The starting design is a 65-residue minibinder that lays two helices against a carrier domain-containing protein from Rhodobacterales.

Target: MSNNSSPTQKLENELLDIVADETMVERALLKPDARLEDLDIASADFVLVLLAIEEKYGIYIPVDNEISTIETVQDLLTLATQKIAEEKTE

Starting binder: NNEEESASERTRRRLRRRYRDLELKAETLEMLMRESRNNPGEFSYYRKFYDIVKELMEAIEELLQ

On the binder's first helix, Arg10 forms a salt bridge with the target's Glu55, Arg14 and Arg18 pair with its Glu54, and Asp21 hydrogen bonds to its Tyr60. Binder Leu15, Leu22, Leu56, Ile60 and Leu63 cover a greasy patch made of the target's Val47, Leu48, Leu51 and Val63. On the second helix, Tyr45, Phe49 and Ile52 meet the target's Asn65 and Ser68.

Every structure and binding effect here is a computer prediction, plausible but never measured. Each step mutates the template, meaning the best binder so far, and is compared with it.

The first step changes Lys25 to Trp, Tyr45 to Arg and Glu55 to Leu, and is predicted to weaken binding. Lys25 only grazed the target, whereas tryptophan rests on its Asp64 and hydrogen bonds to its Val63 backbone. But Arg45 gives up tyrosine's contact with target Asn65, and Leu55 cannot keep glutamate's hydrogen bond to target Ser43. The losses may outweigh the gain, though the three effects cannot be separated.

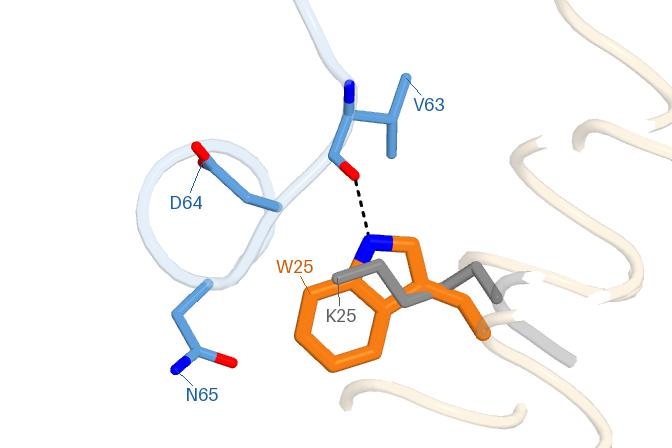
Lys25 to Trp beside target Val63, Asp64 and Asn65, with the old side chain gray, the new one orange and target residues blue. Dashes in these pictures mark polar contacts in a single prediction; the description keeps to bonds found in a majority of the models.

Arg18 to Gln with Lys48 to Ile is also expected to hurt, and the binder finds no reliable placement. Lys48 hardly reached the target, but Arg18 tied together its Glu54, Tyr60 and Ile61 backbone. Glutamine is shorter and neutral, so it is the likelier cause.

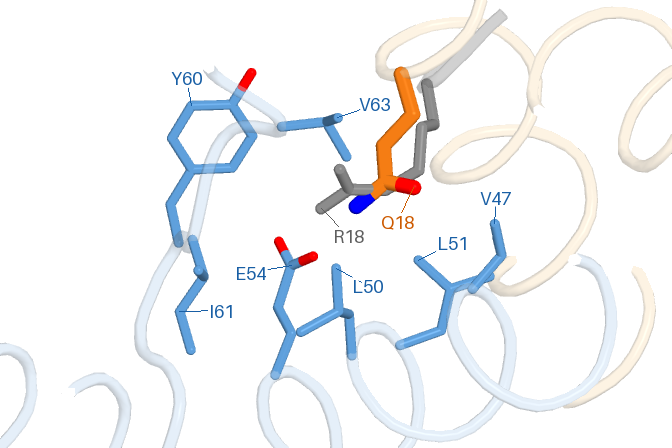
Arg18 to Gln near target Glu54, Tyr60 and Ile61.

With Leu22 to Tyr and Leu63 to Ala, the modelled interface deteriorates. Tyrosine still sits on target Val63, but alanine is too short to cover target Ala44 and Leu48 as leucine did. Binder Leu56 also shifts from the target's Val63 to its Ser43, hinting that the hydrophobic center fits less well.

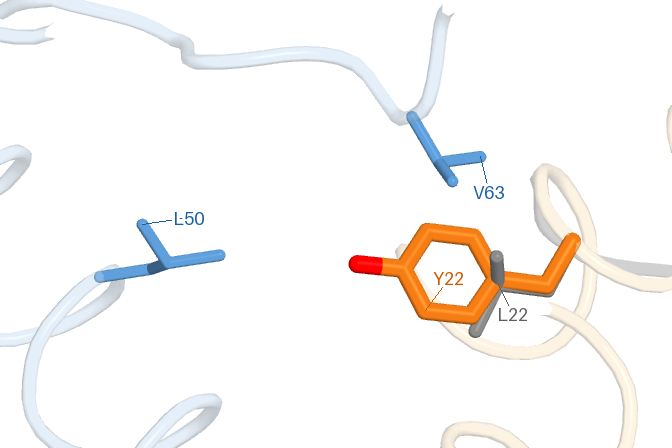
Leu22 to Tyr beside target Leu50 and Val63.

Changing Leu22 to Ile and Leu56 to Gly is expected to reduce affinity sharply. No dependable pose emerges. Both leucines leaned on target Val63. Glycine removes one side chain altogether and tends to loosen a helix, while isoleucine changes the shape of the other.

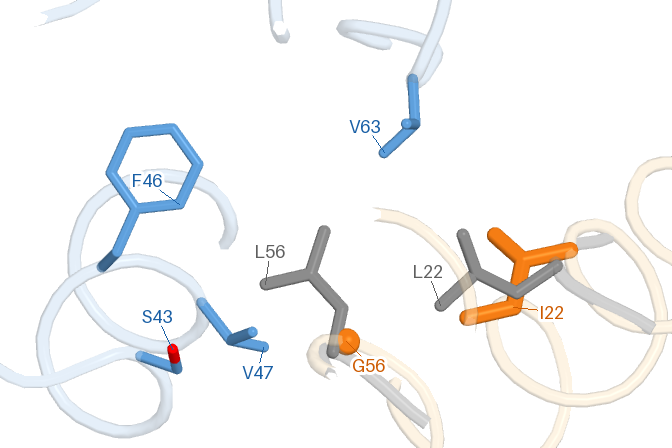
Leu22 to Ile and Leu56 to Gly laid onto the template's pose, near target Phe46, Val47 and Val63.

Next come Lys25 to Leu, Tyr45 to Glu and Ile52 to Val, which together are predicted to strengthen binding. Leu25 settles against target Val63, and the smaller Val52 keeps its contact with target Ser68. Glu45 lets go of target Asn65, so that hydrogen bond appears dispensable. Extra hydrophobic cover on Val63 is a plausible source of the gain. All three mutations enter the template.

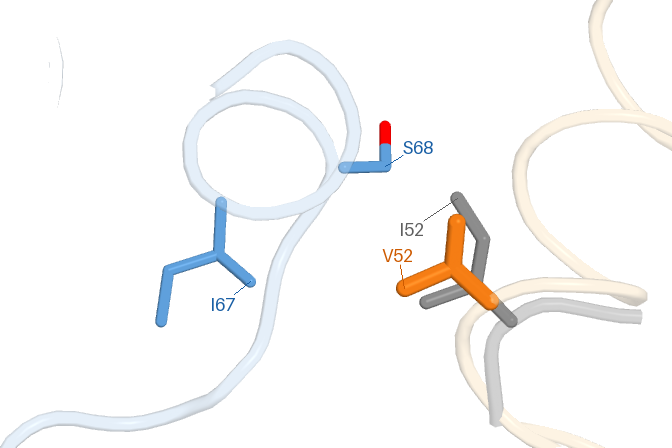
Ile52 to Val beside target Ile67 and Ser68.

Arg14 to Gln plus Leu22 to Glu is expected to hurt badly, leaving the binder without a settled position. The first mutation removes a charge that paired with target Glu54. The second puts a negative charge where leucine met target Val63, and burying a charge against a hydrocarbon is usually costly.

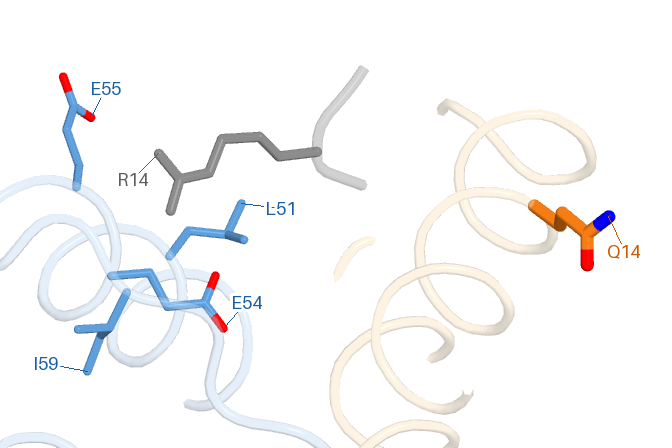
Arg14 to Gln laid onto the template's pose, near target Leu51, Glu54 and Glu55.

The modelled interface deteriorates markedly with Asp21 to Ser and Leu63 to Met. Serine loses aspartate's hydrogen bond to target Tyr60 and scarcely reaches the ring. Methionine keeps leucine's contacts and adds target Val47, while binder Arg14 stops lying against target Glu55. The lost hydrogen bond is the clearest suspect, although flexible methionine may also fit less snugly.

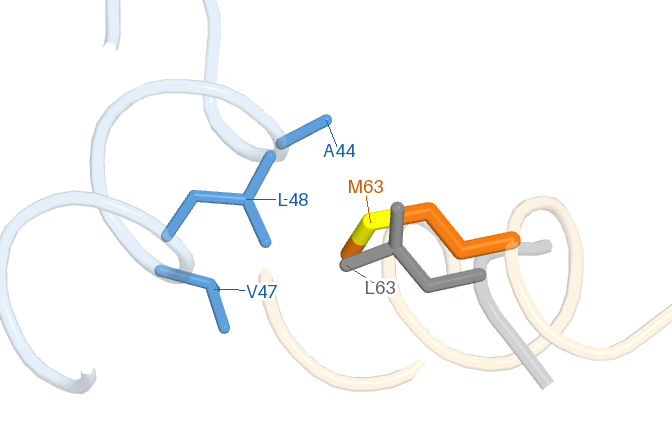
Leu63 to Met against target Ala44, Val47 and Leu48.

Val52 to Ala and Val53 to Arg are predicted to weaken binding greatly, and the pose becomes uncertain. Alanine trims the side chain that met target Ser68. Val53 only brushed target Val63, but a long, charged arginine there could crowd the neighboring leucines.

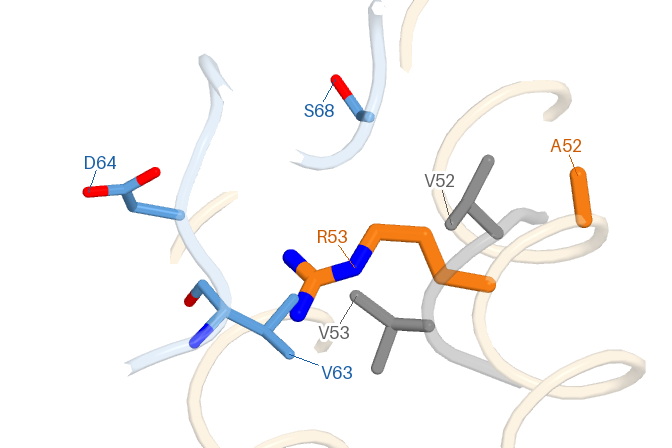
Val52 to Ala and Val53 to Arg laid onto the template's pose, near target Val63, Asp64 and Ser68.

For Leu15 to Phe, Leu22 to Arg and Lys48 to Tyr, the prediction is a steep drop in affinity, with no convincing docked arrangement. Phenylalanine adds bulk where leucine met target Leu51, and arginine brings a charge to target Val63. Every replacement of Leu22 has come in a losing variant, which suggests leucine suits the spot, though none was tested alone.

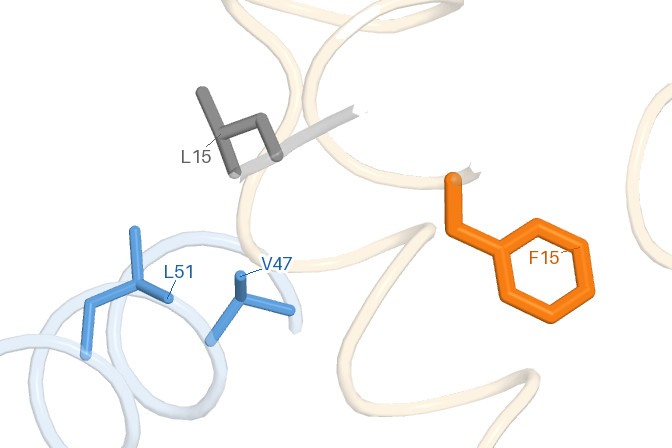
Leu15 to Phe laid onto the template's pose, near target Val47 and Leu51.

Arg10 to Gln with Leu56 to Phe is expected to hurt considerably. Glutamine drops the salt bridge to target Glu55. Phenylalanine keeps leucine's contact with target Val63 and also reaches Ser43, Phe46, Val47 and Ile67. Touching more need not mean fitting better: either the ring is too bulky, or it cannot make up for the lost charge pair.

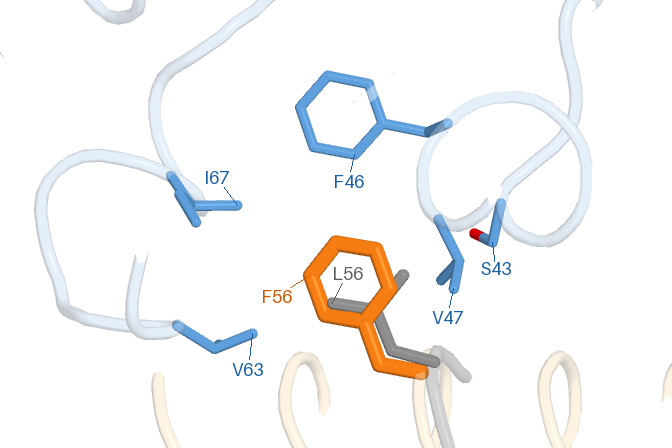
Leu56 to Phe among target Ser43, Phe46, Val47, Val63 and Ile67.

The following step combines Arg14 to Ala, Arg17 to Lys and Leu56 to Gln, and predicted binding is much weaker. Ala14 still touches target Leu51 but loses the salt bridge to Glu54. Gln56 trades target Val63 for Val47, placing a polar amide on a greasy surface. Position 17 makes no lasting contact either way, so the other two mutations probably matter more.

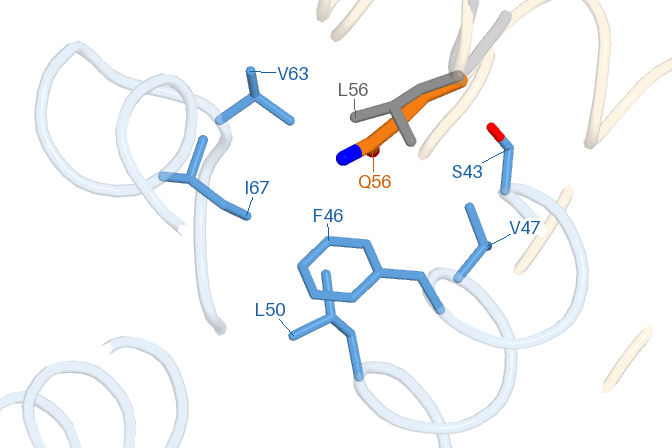
Leu56 to Gln near target Phe46, Val47 and Val63.

Arg17 to Phe, Ile60 to Phe and Leu63 to Phe are expected to reduce affinity severely. The complex no longer takes a well-defined shape. Ile60 and Leu63 lay against the target's Val47, Ala44 and Leu48, and two rigid rings may be more than that helical surface can accommodate.

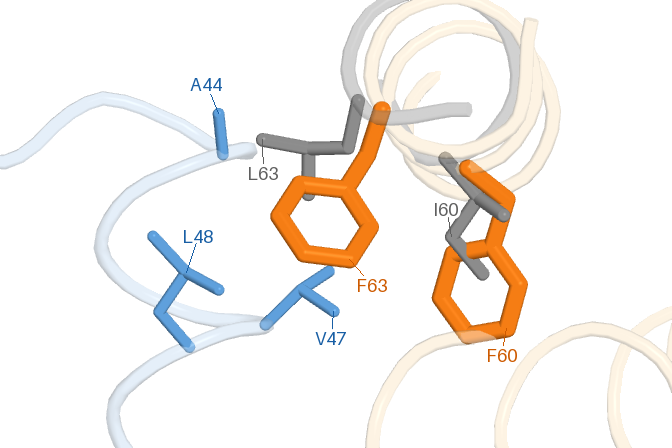
Ile60 to Phe and Leu63 to Phe laid onto the template's pose, near target Ala44, Val47 and Leu48.

With Lys48 to His and Ala59 to Gly, the modelled interface improves. Histidine hydrogen bonds to the backbone of target Ser68, which lysine only skimmed. Glycine gives up most of alanine's contact with target Ser43 and Ala44, and a hydrogen bond from binder Glu55 to Ser43 goes too. The new bond may help, or losing the methyl may let the helix settle, but the contacts do not decide it. Both mutations join the template.

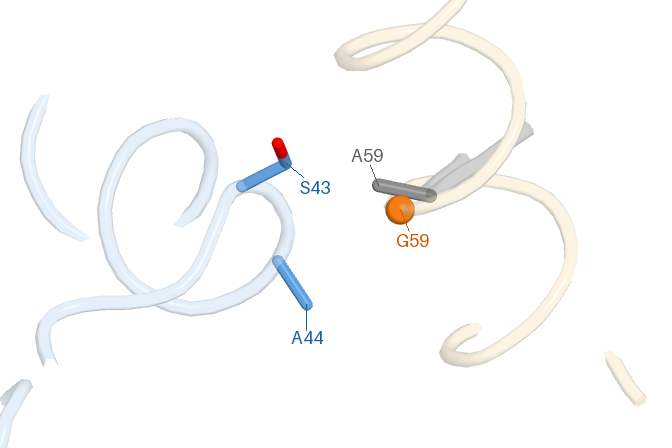
Ala59 to Gly opposite target Ser43 and Ala44.

Arg18 to Ile and Glu55 to Phe are predicted to weaken binding substantially. Phe55 rests on target Ser43, but Ile18 abandons the target's Glu54, Tyr60 and Ile61. Nearby, binder Arg14 loses its links to the target's Glu55 and Leu51 backbone, and binder Asp21 its bond to Tyr60. Arg18 seems to hold a wider polar network in place.

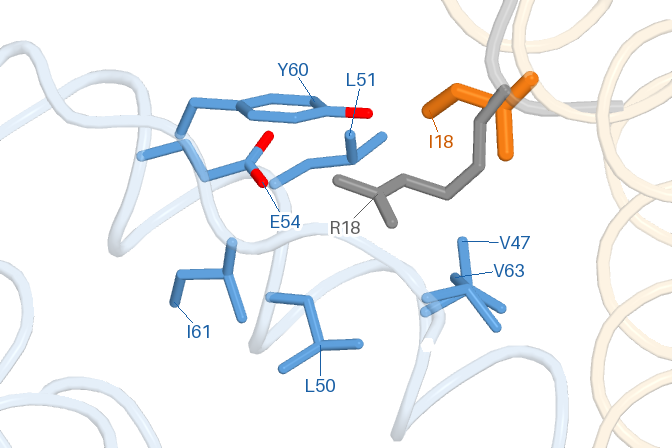
Arg18 to Ile near target Leu51, Glu54, Tyr60 and Ile61.

Ser36 to Thr with Phe49 to Asn is expected to enhance affinity. Phenylalanine simply lay over target Asp64, Asn65 and Ser68. Asparagine hydrogen bonds to the backbone of Asn65, Ile67 and Ser68, and to the Ser68 side chain. Binder Leu25 and Leu29 now reach Asn65 as well, although His48 loses its hydrogen bond. Position 36 stays clear of the target, so the likely explanation is a small amide satisfying exposed backbone groups. The template takes both mutations.

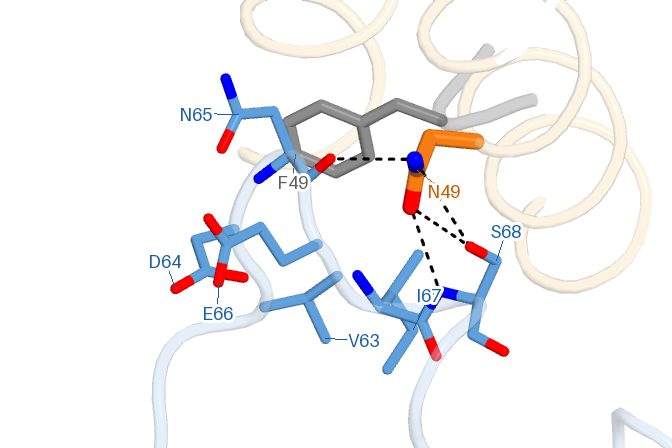
Phe49 to Asn beside the target stretch from Val63 to Ser68.

Arg14 to Lys, His48 to Ser and Asn49 to Leu are expected to hurt. Lysine keeps the salt bridge to target Glu55 but not the one to Glu54, and serine no longer reaches target Ser68. Leucine touches target Asp64 and makes none of asparagine's hydrogen bonds, while binder Leu25 and Leu29 withdraw from Asn65. This fits a preference for an amide at position 49, though all three mutations cost contacts.

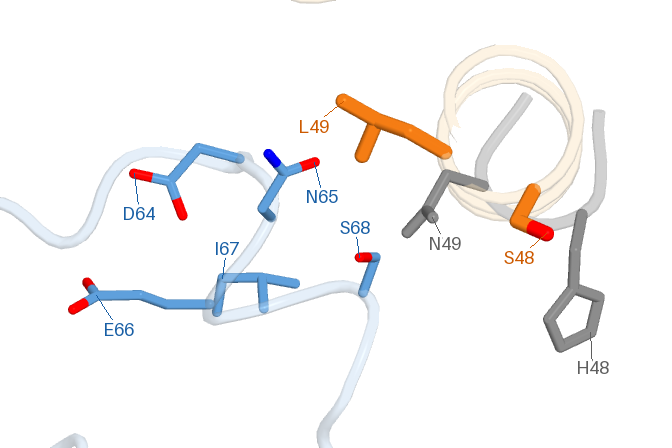
His48 to Ser and Asn49 to Leu near target Asp64, Asn65 and Ser68.

With Ser8 to Glu, Arg18 to Ile and Ile60 to Ala, the modelled interface deteriorates badly. Position 8 remains away from the target. Ile18 finds target Leu51 and Val63 but forfeits arginine's polar bonds, and Ala60 all but loses target Val47. Binder Arg17 picks up the salt bridge to target Glu54, which apparently does not compensate.

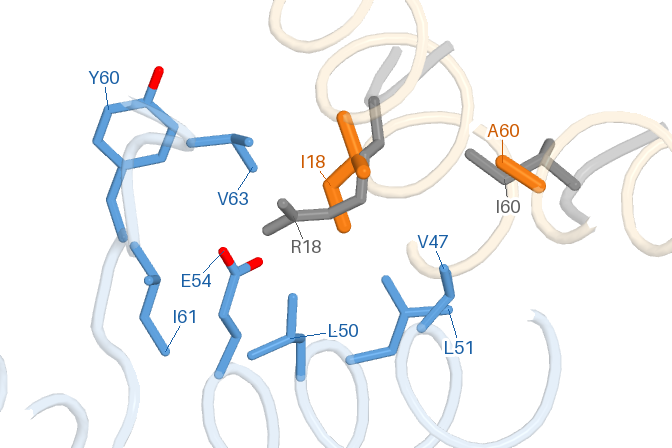
Arg18 to Ile and Ile60 to Ala, with target Val47, Leu51, Glu54 and Val63.

The best design is the template carrying Leu25, Thr36, Glu45, His48, Asn49, Val52 and Gly59. It has a well-defined modelled interface and is predicted to bind far better than the start.

Final binder: NNEEESASERTRRRLRRRYRDLELLAETLEMLMRETRNNPGEFSEYRHNYDVVKELMEGIEELLQ

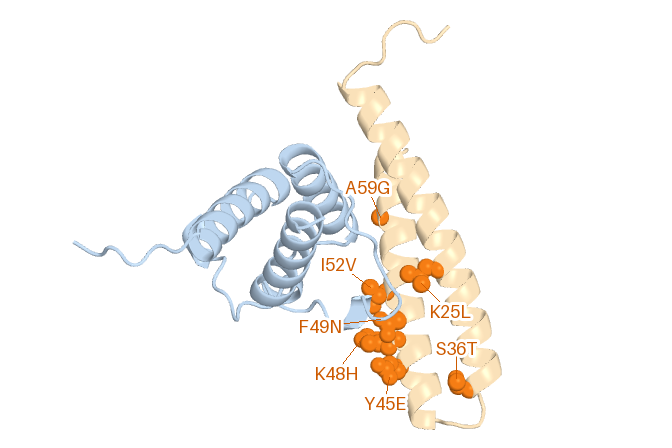
The whole final complex, with the target pale blue, the binder pale orange and side chains that differ from the start as orange spheres.

The predictions favor a binder that does three things, bearing in mind that every step changed several residues. First, it meets the target's Glu54 and Glu55 with arginines at positions 10, 14 and 18, with Asp21 bonding to the neighboring Tyr60. Second, it covers the target's Val47, Leu48, Leu51 and Val63 with medium-sized aliphatic side chains: leucines at 15, 22, 25, 56 and 63, and isoleucine at 60. Third, it offers the target's Asn65 to Ser68 stretch a small hydrogen-bonding amide, Asn49, flanked by His48 and Val52.

The predictions disfavor replacing those arginines, putting charged or polar groups on the hydrophobic patch, and swapping the side chains that cover it for aromatic rings, alanine or glycine.